# Antibody Fv design against an alphaproteobacterial terminase

This site asks a binder to combine greasy and charged chemistry in a small space. A glycine-rich loop offers exposed backbone, phenylalanines and an arginine, while the neighboring helices mix hydrophobic side chains with lysines and glutamate. The target is a terminase from Alphaproteobacteria, possibly a single domain of it, and the binder is an antibody Fv.

Target sequence: MTRLSEMPQATQAGILCNDPQFQKFAATKSGFRGGQFTAQAAAEYLRTTCKIKSRRDLNTDTDAQTNFNALQTEFDAWRGKIASQR

Starting Fv: VH: QVQLQESGPGLVKPSETLSLTCTVSGGSIITSGHPWGWIRQPPGKGLEWIGSIFGTSITAYNPSLKSRVTISVDTSKNQFSLKMNSMTAADTAVYYCARYDVRPIPGYPGAVLSFLEYWGQGTLVTVSS VL: QSALTQPPSVSGAPGQRVAISCTGSSANLNPENRAHWYQQLPRTAPKLLIYGSSNRASGVPDRFSGSQSGTSASLVITGLQPEDEADYFCQSFDSSLNADVFGTGTKVTVL

Here is the predicted structure of the unmutated complex.
């Protein structure tokens, strides 16, 4: 069983963009609360935040990798805050 | 410091399509992480939000205008644009482009502050035959 | 189009206090949908004054202050100056319209 953290970051990003919680996070953080965020919209948010044109760039671009690590950390923190408010 | 400048025709005939462009300097539309918007103001009247864009394709539009408005980004020119179909005299206004800033709200992780921090100078569009 | 309502005008002498109300609904003024305020000097673009109901934007004098309670917001100008003569707009997000909405606008006249 391969852990998520052991996969290439481009694969991790793809899994993340299909996560409904990440889609809600992306809509919230972009200021588009009323919009419908799909996996495709979440992918655009991720590319914009990581400053890349393609998720495949996460496998080779170290600045993009740093941005993606920060994004994952922010999402994990956000998930914890949302869960604790229920 | 981010600066925005509107450009486009000042006169549009009724039923025709308005095309306006906002040129952004001092920052990148795509990599900034900010939404960008279009706002208009009929002469002597109030402000009306037209729509906004994040990235290249995530858009939101004023429901009263949605059927005839498109906002898009040209990444190579660092510009975003407004296209508005079927113009009438009621669409005569000063058109502004703007950049949002987005801030967290402590205690409300399901929401953010989203407000218009930088504005262009505005461009008057008159709809007249 | 009346999602956020403001008085059409208020006036005061130099040095006085004026207050501008912005009245909305539970859909557009609440702790998650906070008021922002813009100043528009004659023939100029709007300029951000207050965001998140009470935070002053950079460079805005402390004589400008904002507050929000229930479904209403307020902008207060103390020590009114001649250069404060302008139009003032509130703005928030409306959850029922899924749209940004602006207030009707208030002209401040300095007597």
């Amino acid at each position: 069983m391969t852990r998520l953290s052991e996969m290439p970051q481009a694969t991790q990003a793809g899994i993340l963009c299909n996560d409904p919680q990440f889609q809600k996070f992306a809509a919230t953080k972009s200021g588009f609360r009323g919009g419908q965020f799909t996996a495709q919209a979440a992918a655009e948010y991720l590319r914009t935040t990581c400053k890349i044109k393609s998720r495949r760039d996460l496998n080779t671009d170290t600045d993009a990798q740093t941005n993606f690590n920060a994004l994952q950390t922010e999402f994990d923190a956000w998930r914890g805050k949302i869960a604790s408010q229920r | 410091q981010v600066q925005l400048q509107e450009s486009g025709p000042g006169l549009v005939k009724p039923s025709e399509t308005l095309s306006l462009t906002c040129t952004v300097s001092g920052g990148s539309i795509i990599t900034s992480g900010h939404p960008w918007g279009w706002i208009r103001q009929p002469p002597g009247k109030g402000l009306e939000w037209i729509g906004s864009i994040f990235g290249t394709s995530i858009t939101a539009y004023n429901p009263s205008l949605k059927s005839r408005v498109t906002i898009s980004v040209d990444t190579s020119k660092n510009q975003f644009s407004l296209k508005m179909n079927s113009m009438t005299a009621a669409d005569t206004a000063v058109y502004y482009c703007a950049r949002y800033d987005v801030r967290p709200i402590p205690g409300y992780p399901g929401a953010v502050l989203s407000f218009l921090e930088y504005w262009g100078q505005g461009t008057l569009v008159t709809v007249s035959s | 189009q009346s999602a956020l309502t403001q008085p059409p005008s208020v006036s005061g002498a130099p040095g006085q206090r004026v207050a501008i109300s912005c009245t909305g609904s539970s859909a557009n003024l609440n702790p998650e949908n906070r008021a922002h305020w813009y100043q528009q000097l004659p023939r100029t673009a709007p300029k951000l004054l207050i965001y998140g109901s009470s935070n002053r934007a950079s460079g805005v004098p402390d004589r400008f202050s904002g507050s929000q309670s229930g479904t209403s917001a307020s902008l207060v100008i103390t020590g009114l100056q001649p250069e404060d003569e302008a139009d003032y707009f509130c703005q928030s997000f409306d959850s029922s319209l899924n749209a940004d909405v602006f207030g009707t606008g208030t002209k401040v006249t300095v007597l």

All structures and outcomes here are model predictions, with no experimental test behind them. Residues are numbered sequentially along each chain. Binder residues carry VH or VL, and residues without a chain label belong to the target. Each design is built on and compared with the template, the best design so far.

## The CDR-H3 tip and the CDR-H2 patch

VH P109Y replaces a CDR-H3 proline that lies against K81, I82 and Q85 and makes a backbone hydrogen bond with W78. Predicted binding is about the same, and the template stays. Tyrosine keeps those contacts and adds a backbone hydrogen bond with Q85, so this helical surface appears to have room for a larger ring.

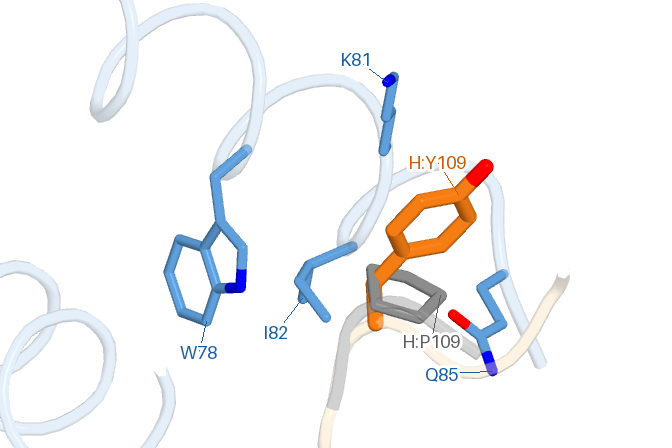
VH P109Y beside W78, K81, I82 and Q85, with the old side chain gray, the new one orange and target residues blue. These views use one predicted model apiece and draw its polar contacts as dashes; only those that persist from model to model count as bonds in the text.

VH G110E and VH S114V change two small CDR-H3 residues, the glycine grazing T28 and I82 and the serine grazing G31. The pair is predicted to improve binding and becomes the template. The glutamate forms a salt bridge with K24 and rests against I82, while the valine covers G31 and R33. Charge pairing and added nonpolar contact are both plausible causes, and this design cannot separate them.

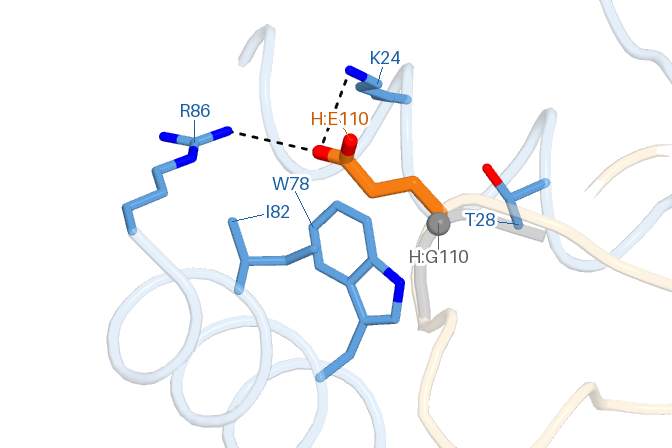
VH G110E with K24, T28, W78, I82 and R86.

In CDR-H2, VH F54L replaces a ring that contacts S30, F32 and Y45. The predicted effect is positive, and the leucine is carried forward. It holds S30 and F32 but gives up Y45, and VL F93 gains contact with G34. A smaller hydrophobe may let the target loop settle more comfortably, though the contacts alone do not explain the gain.

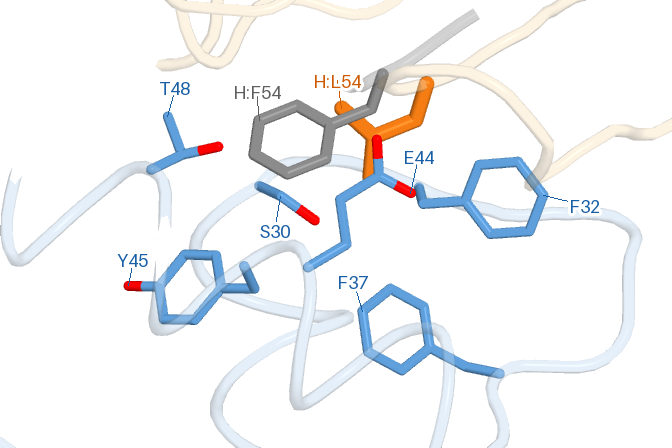
VH F54L among S30, F32, F37, E44, Y45 and T48.

## Around the glycine-rich loop and its flanking helices

VH P109S is paired with VL D100L. The proline sits on the K81, I82 and Q85 surface, and the CDR-L3 aspartate forms a salt bridge with R33. This design is predicted to bind far worse and is dropped. Serine hydrogen-bonds to Q85 but loses I82, and leucine finds no stable partner. Lost hydrophobic cover, the lost charge pair or both could be responsible.

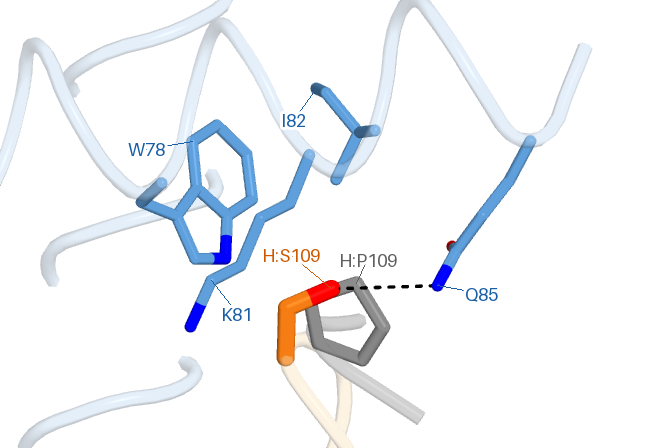
VH P109S with W78, K81, I82 and Q85.

VH T59L and VH A111M enlarge residues at the edge of contact: the threonine brushes F32 and G35, and the alanine brushes T28. The design comes out far behind in the prediction and is set aside. The model cannot place the Fv with confidence, so there are no new contacts to interpret. One or both positions may lack room for a long side chain.

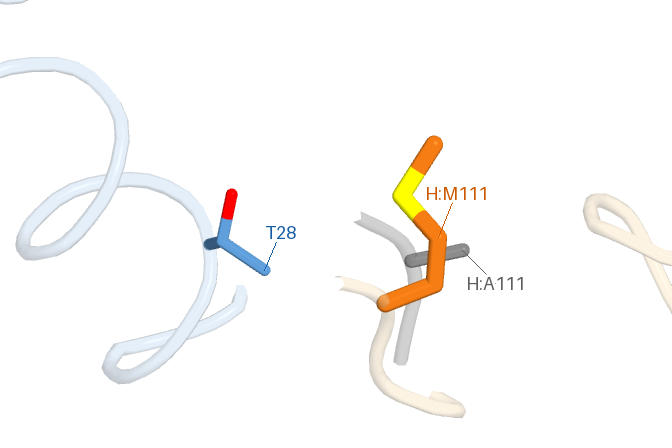
VH A111M near T28, with the variant overlaid on the template's pose.

VH T31I alters a CDR-H1 residue that only skims T48. Predicted binding is essentially unchanged, so the threonine stays. Isoleucine makes no lasting contact, which suggests that the position is too peripheral for extra hydrophobicity to help.

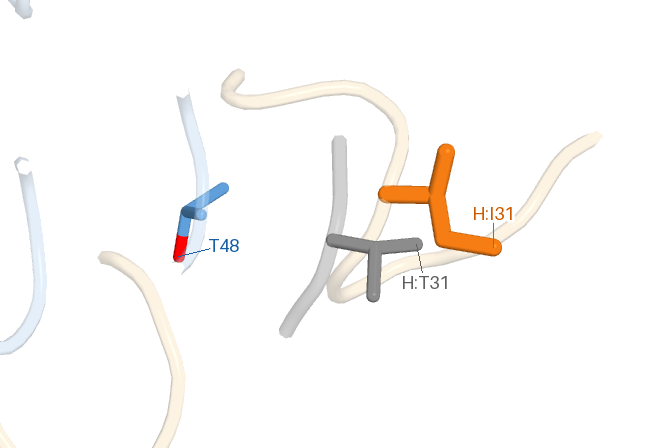
VH T31I near T48.

VH P109G removes the ring lying on K81, I82 and Q85, while VL F93E replaces a CDR-L3 phenylalanine that covers R33 and G34. The predicted effect is strongly negative, and neither is kept. No reliable binding pose emerges. Glutamate might seem a natural partner for R33, but the design strips nonpolar surface from two parts of the interface, and glycine may also loosen CDR-H3.

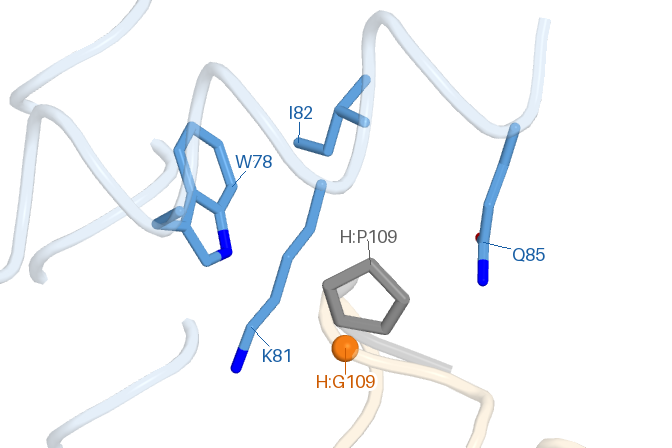
VH P109G with W78, K81, I82 and Q85, the variant superimposed on the template's pose.

VL F93P and VL N98F both act on CDR-L3, where the phenylalanine contacts R33 and G34 and the asparagine contacts G34. The result is a much poorer predicted binder, and the template stands. Proline retains only R33, and the new phenylalanine hardly reaches the target. VH L54, VH A60 and VH V102 also lose contacts with the target loop, so a reshaped CDR-L3 may disturb the fit across both chains.

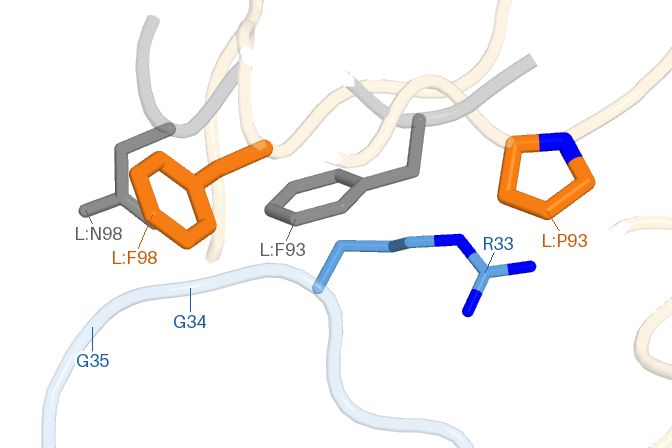
VL N98F and VL F93P beside R33, G34 and G35.

VH G55I adds a side chain to a CDR-H2 glycine that grazes E44, and VL F93W enlarges the ring over R33 and G34. The design comes out level in the prediction and is not adopted. Isoleucine just reaches T48, tryptophan keeps R33, and several contacts with G34 disappear. The extra bulk seems to be accommodated without adding useful contact.

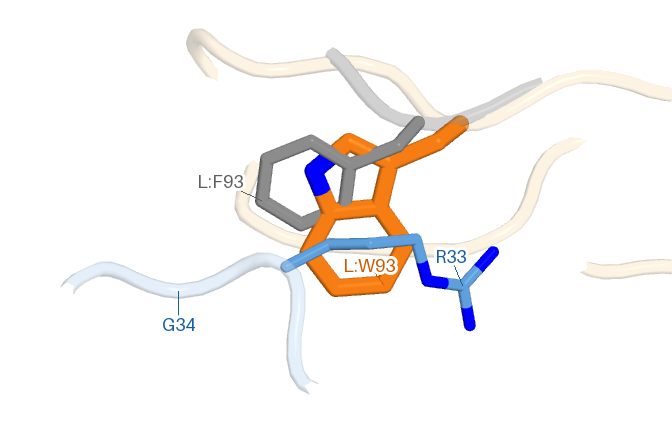
VL F93W with R33 and G34.

## Polar contacts and their neighbors

VH T56L replaces a CDR-H2 threonine that hydrogen-bonds to E44, and VL D100T removes the aspartate paired with R33. Together they are predicted to impair binding and are discarded. Leucine keeps only the backbone hydrogen bond with E44, and the new threonine has no steady contact. Both designs that remove VL D100 fall behind, which hints that its charge matters, although each carries a second substitution.

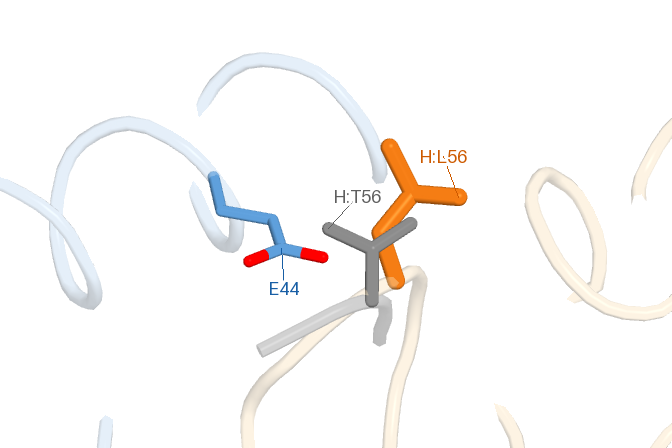
VH T56L beside E44.

VL F93W is next made alone, again replacing the phenylalanine on R33 and G34. The predicted effect is neutral, and the template keeps phenylalanine. Tryptophan covers the same residues, so either aromatic ring apparently serves against the arginine and the exposed glycine backbone.

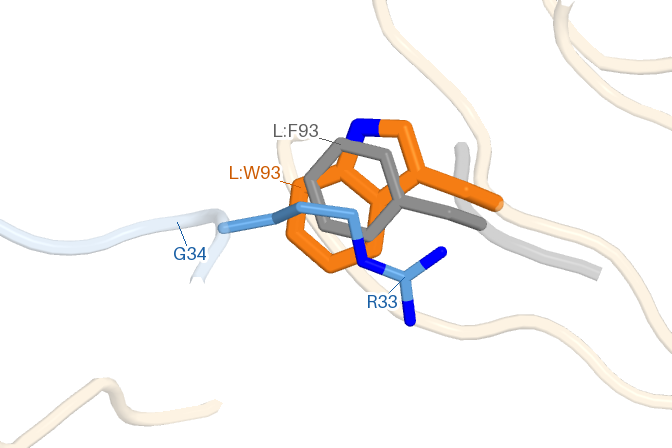
VL F93W as a single substitution, with R33 and G34.

VH T56R changes the threonine bonded to E44, and VH G107L changes a CDR-H3 glycine with a backbone hydrogen bond to Q85. The design is predicted to bind about as well as the template, which is retained. Arginine keeps the backbone bond with E44 but forms no salt bridge, and leucine only brushes Q85. VH E110 also loses its salt bridges with K24 and R86, while VL N33 gains a hydrogen bond to R33. Neither the threonine hydroxyl nor those bridges therefore seem indispensable.

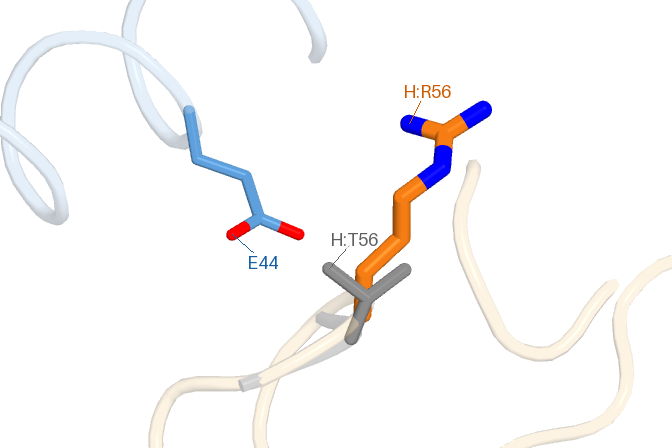
VH T56R beside E44.

VH L54I and VH G55A adjust adjacent CDR-H2 residues, the leucine on S30 and F32 and the glycine near E44. Predicted binding hardly moves, and neither is carried forward. Isoleucine keeps the leucine's partners and alanine now touches E44, but VH A60 loses F32 and G34. Small gains and losses may cancel.

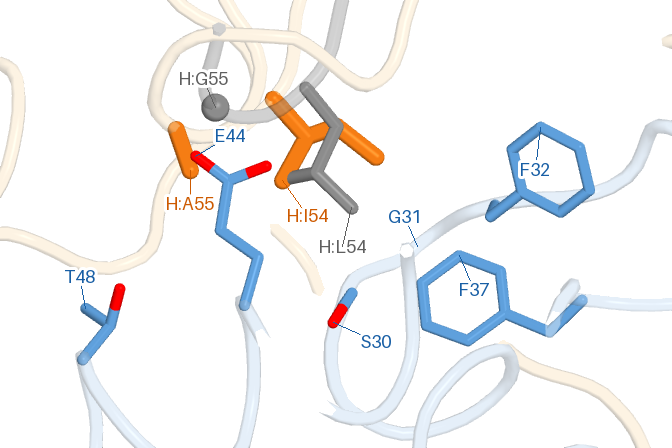
VH L54I and VH G55A with S30, G31, F32, F37, E44 and T48.

VH E110F replaces the glutamate that bridges K24 and R86 and touches I82, while VL N98Q lengthens the asparagine on G34. The pair is predicted to bind worse and is left out. Phenylalanine contacts W78 instead, glutamine keeps G34, and VH G107 loses its backbone bond to Q85. Putting an uncharged ring between basic residues is the likelier cause, though it is not tested alone.

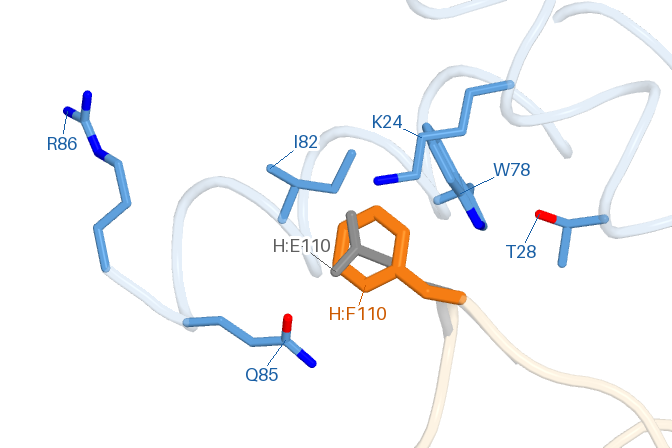
VH E110F with K24, T28, W78, I82, Q85 and R86.

## The F32 and F37 patch and the W78 helix

VH I58A trims a CDR-H2 isoleucine that contacts F32, F37, A41 and E44, and VH P109Y again replaces the proline on K81, I82 and Q85. This design comes out ahead in the prediction and becomes the template. Tyrosine preserves the proline's contacts, and alanine keeps F32 and F37. Nearby, VH L54 reaches F37, VH T56 presses against E44 and VH S57 meets Q40, suggesting that less bulk lets CDR-H2 sit closer. The tyrosine alone was neutral on an earlier template, which points toward the alanine, but the two may act together.

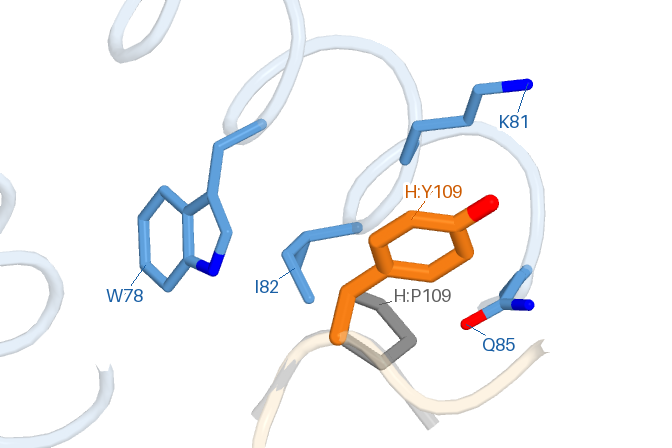
VH P109Y with W78, K81, I82 and Q85.

VH T59S removes a methyl group from a residue in marginal contact with F32, G35 and Q36. It makes no appreciable difference to predicted binding, so the threonine remains. Serine skims the same residues, implying that the methyl contributes little.

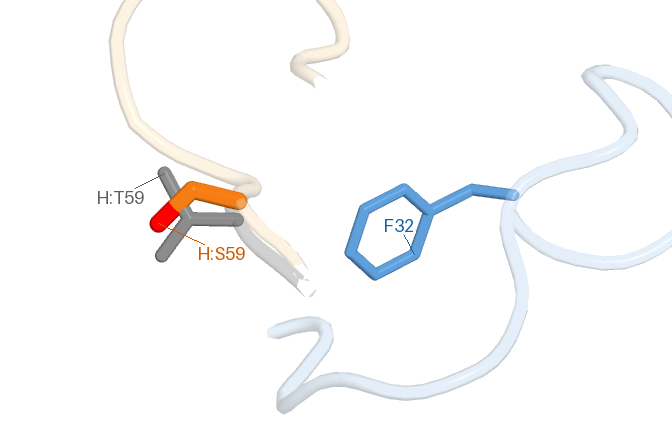
VH T59S near F32.

## The resulting interface

The best design overall carries VH F54L, VH I58A, VH P109Y, VH G110E and VH S114V. It is predicted to bind far better than the starting Fv, and its interface is modelled with confidence.

Final Fv: VH: QVQLQESGPGLVKPSETLSLTCTVSGGSIITSGHPWGWIRQPPGKGLEWIGSILGTSATAYNPSLKSRVTISVDTSKNQFSLKMNSMTAADTAVYYCARYDVRPIPGYYEAVLVFLEYWGQGTLVTVSS VL: QSALTQPPSVSGAPGQRVAISCTGSSANLNPENRAHWYQQLPRTAPKLLIYGSSNRASGVPDRFSGSQSGTSASLVITGLQPEDEADYFCQSFDSSLNADVFGTGTKVTVL

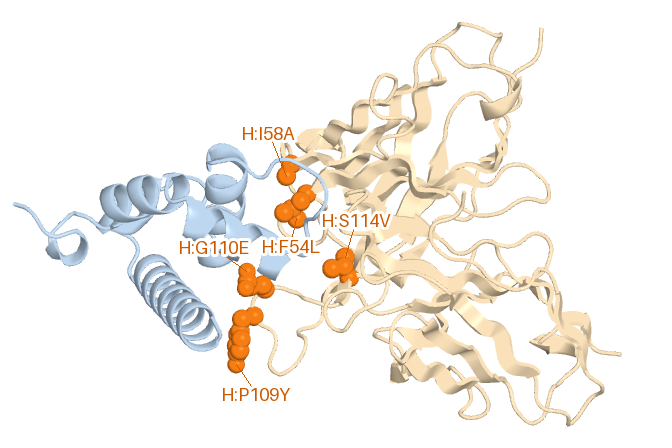
The final complex, with the target pale blue, the binder pale orange and side chains that differ from the start shown as orange spheres.

The predictions favor compact nonpolar side chains around F32 and F37: leucine at VH 54, with isoleucine apparently tolerated, and alanine at VH 58 beside the existing VH A60. VH T56 anchors this loop to E44, partly through the backbone. Around G31, R33 and G34, they favor valine at VH 114 and an aromatic ring at VL 93. Aspartate at VL 100 appears worth keeping, although its salt bridge is not among the final design's main contacts.

On the helical side, the predictions favor a ring, tyrosine or proline, at VH 109 against K81, I82 and Q85, and glutamate at VH 110 between K24 and R86. They disfavor designs that shrink VH 109 to serine or glycine, strip the ring from VL 93, remove either acidic residue, or enlarge VH 59 and VH 111 together. Each of these warnings comes from paired substitutions, so the individual costs remain uncertain.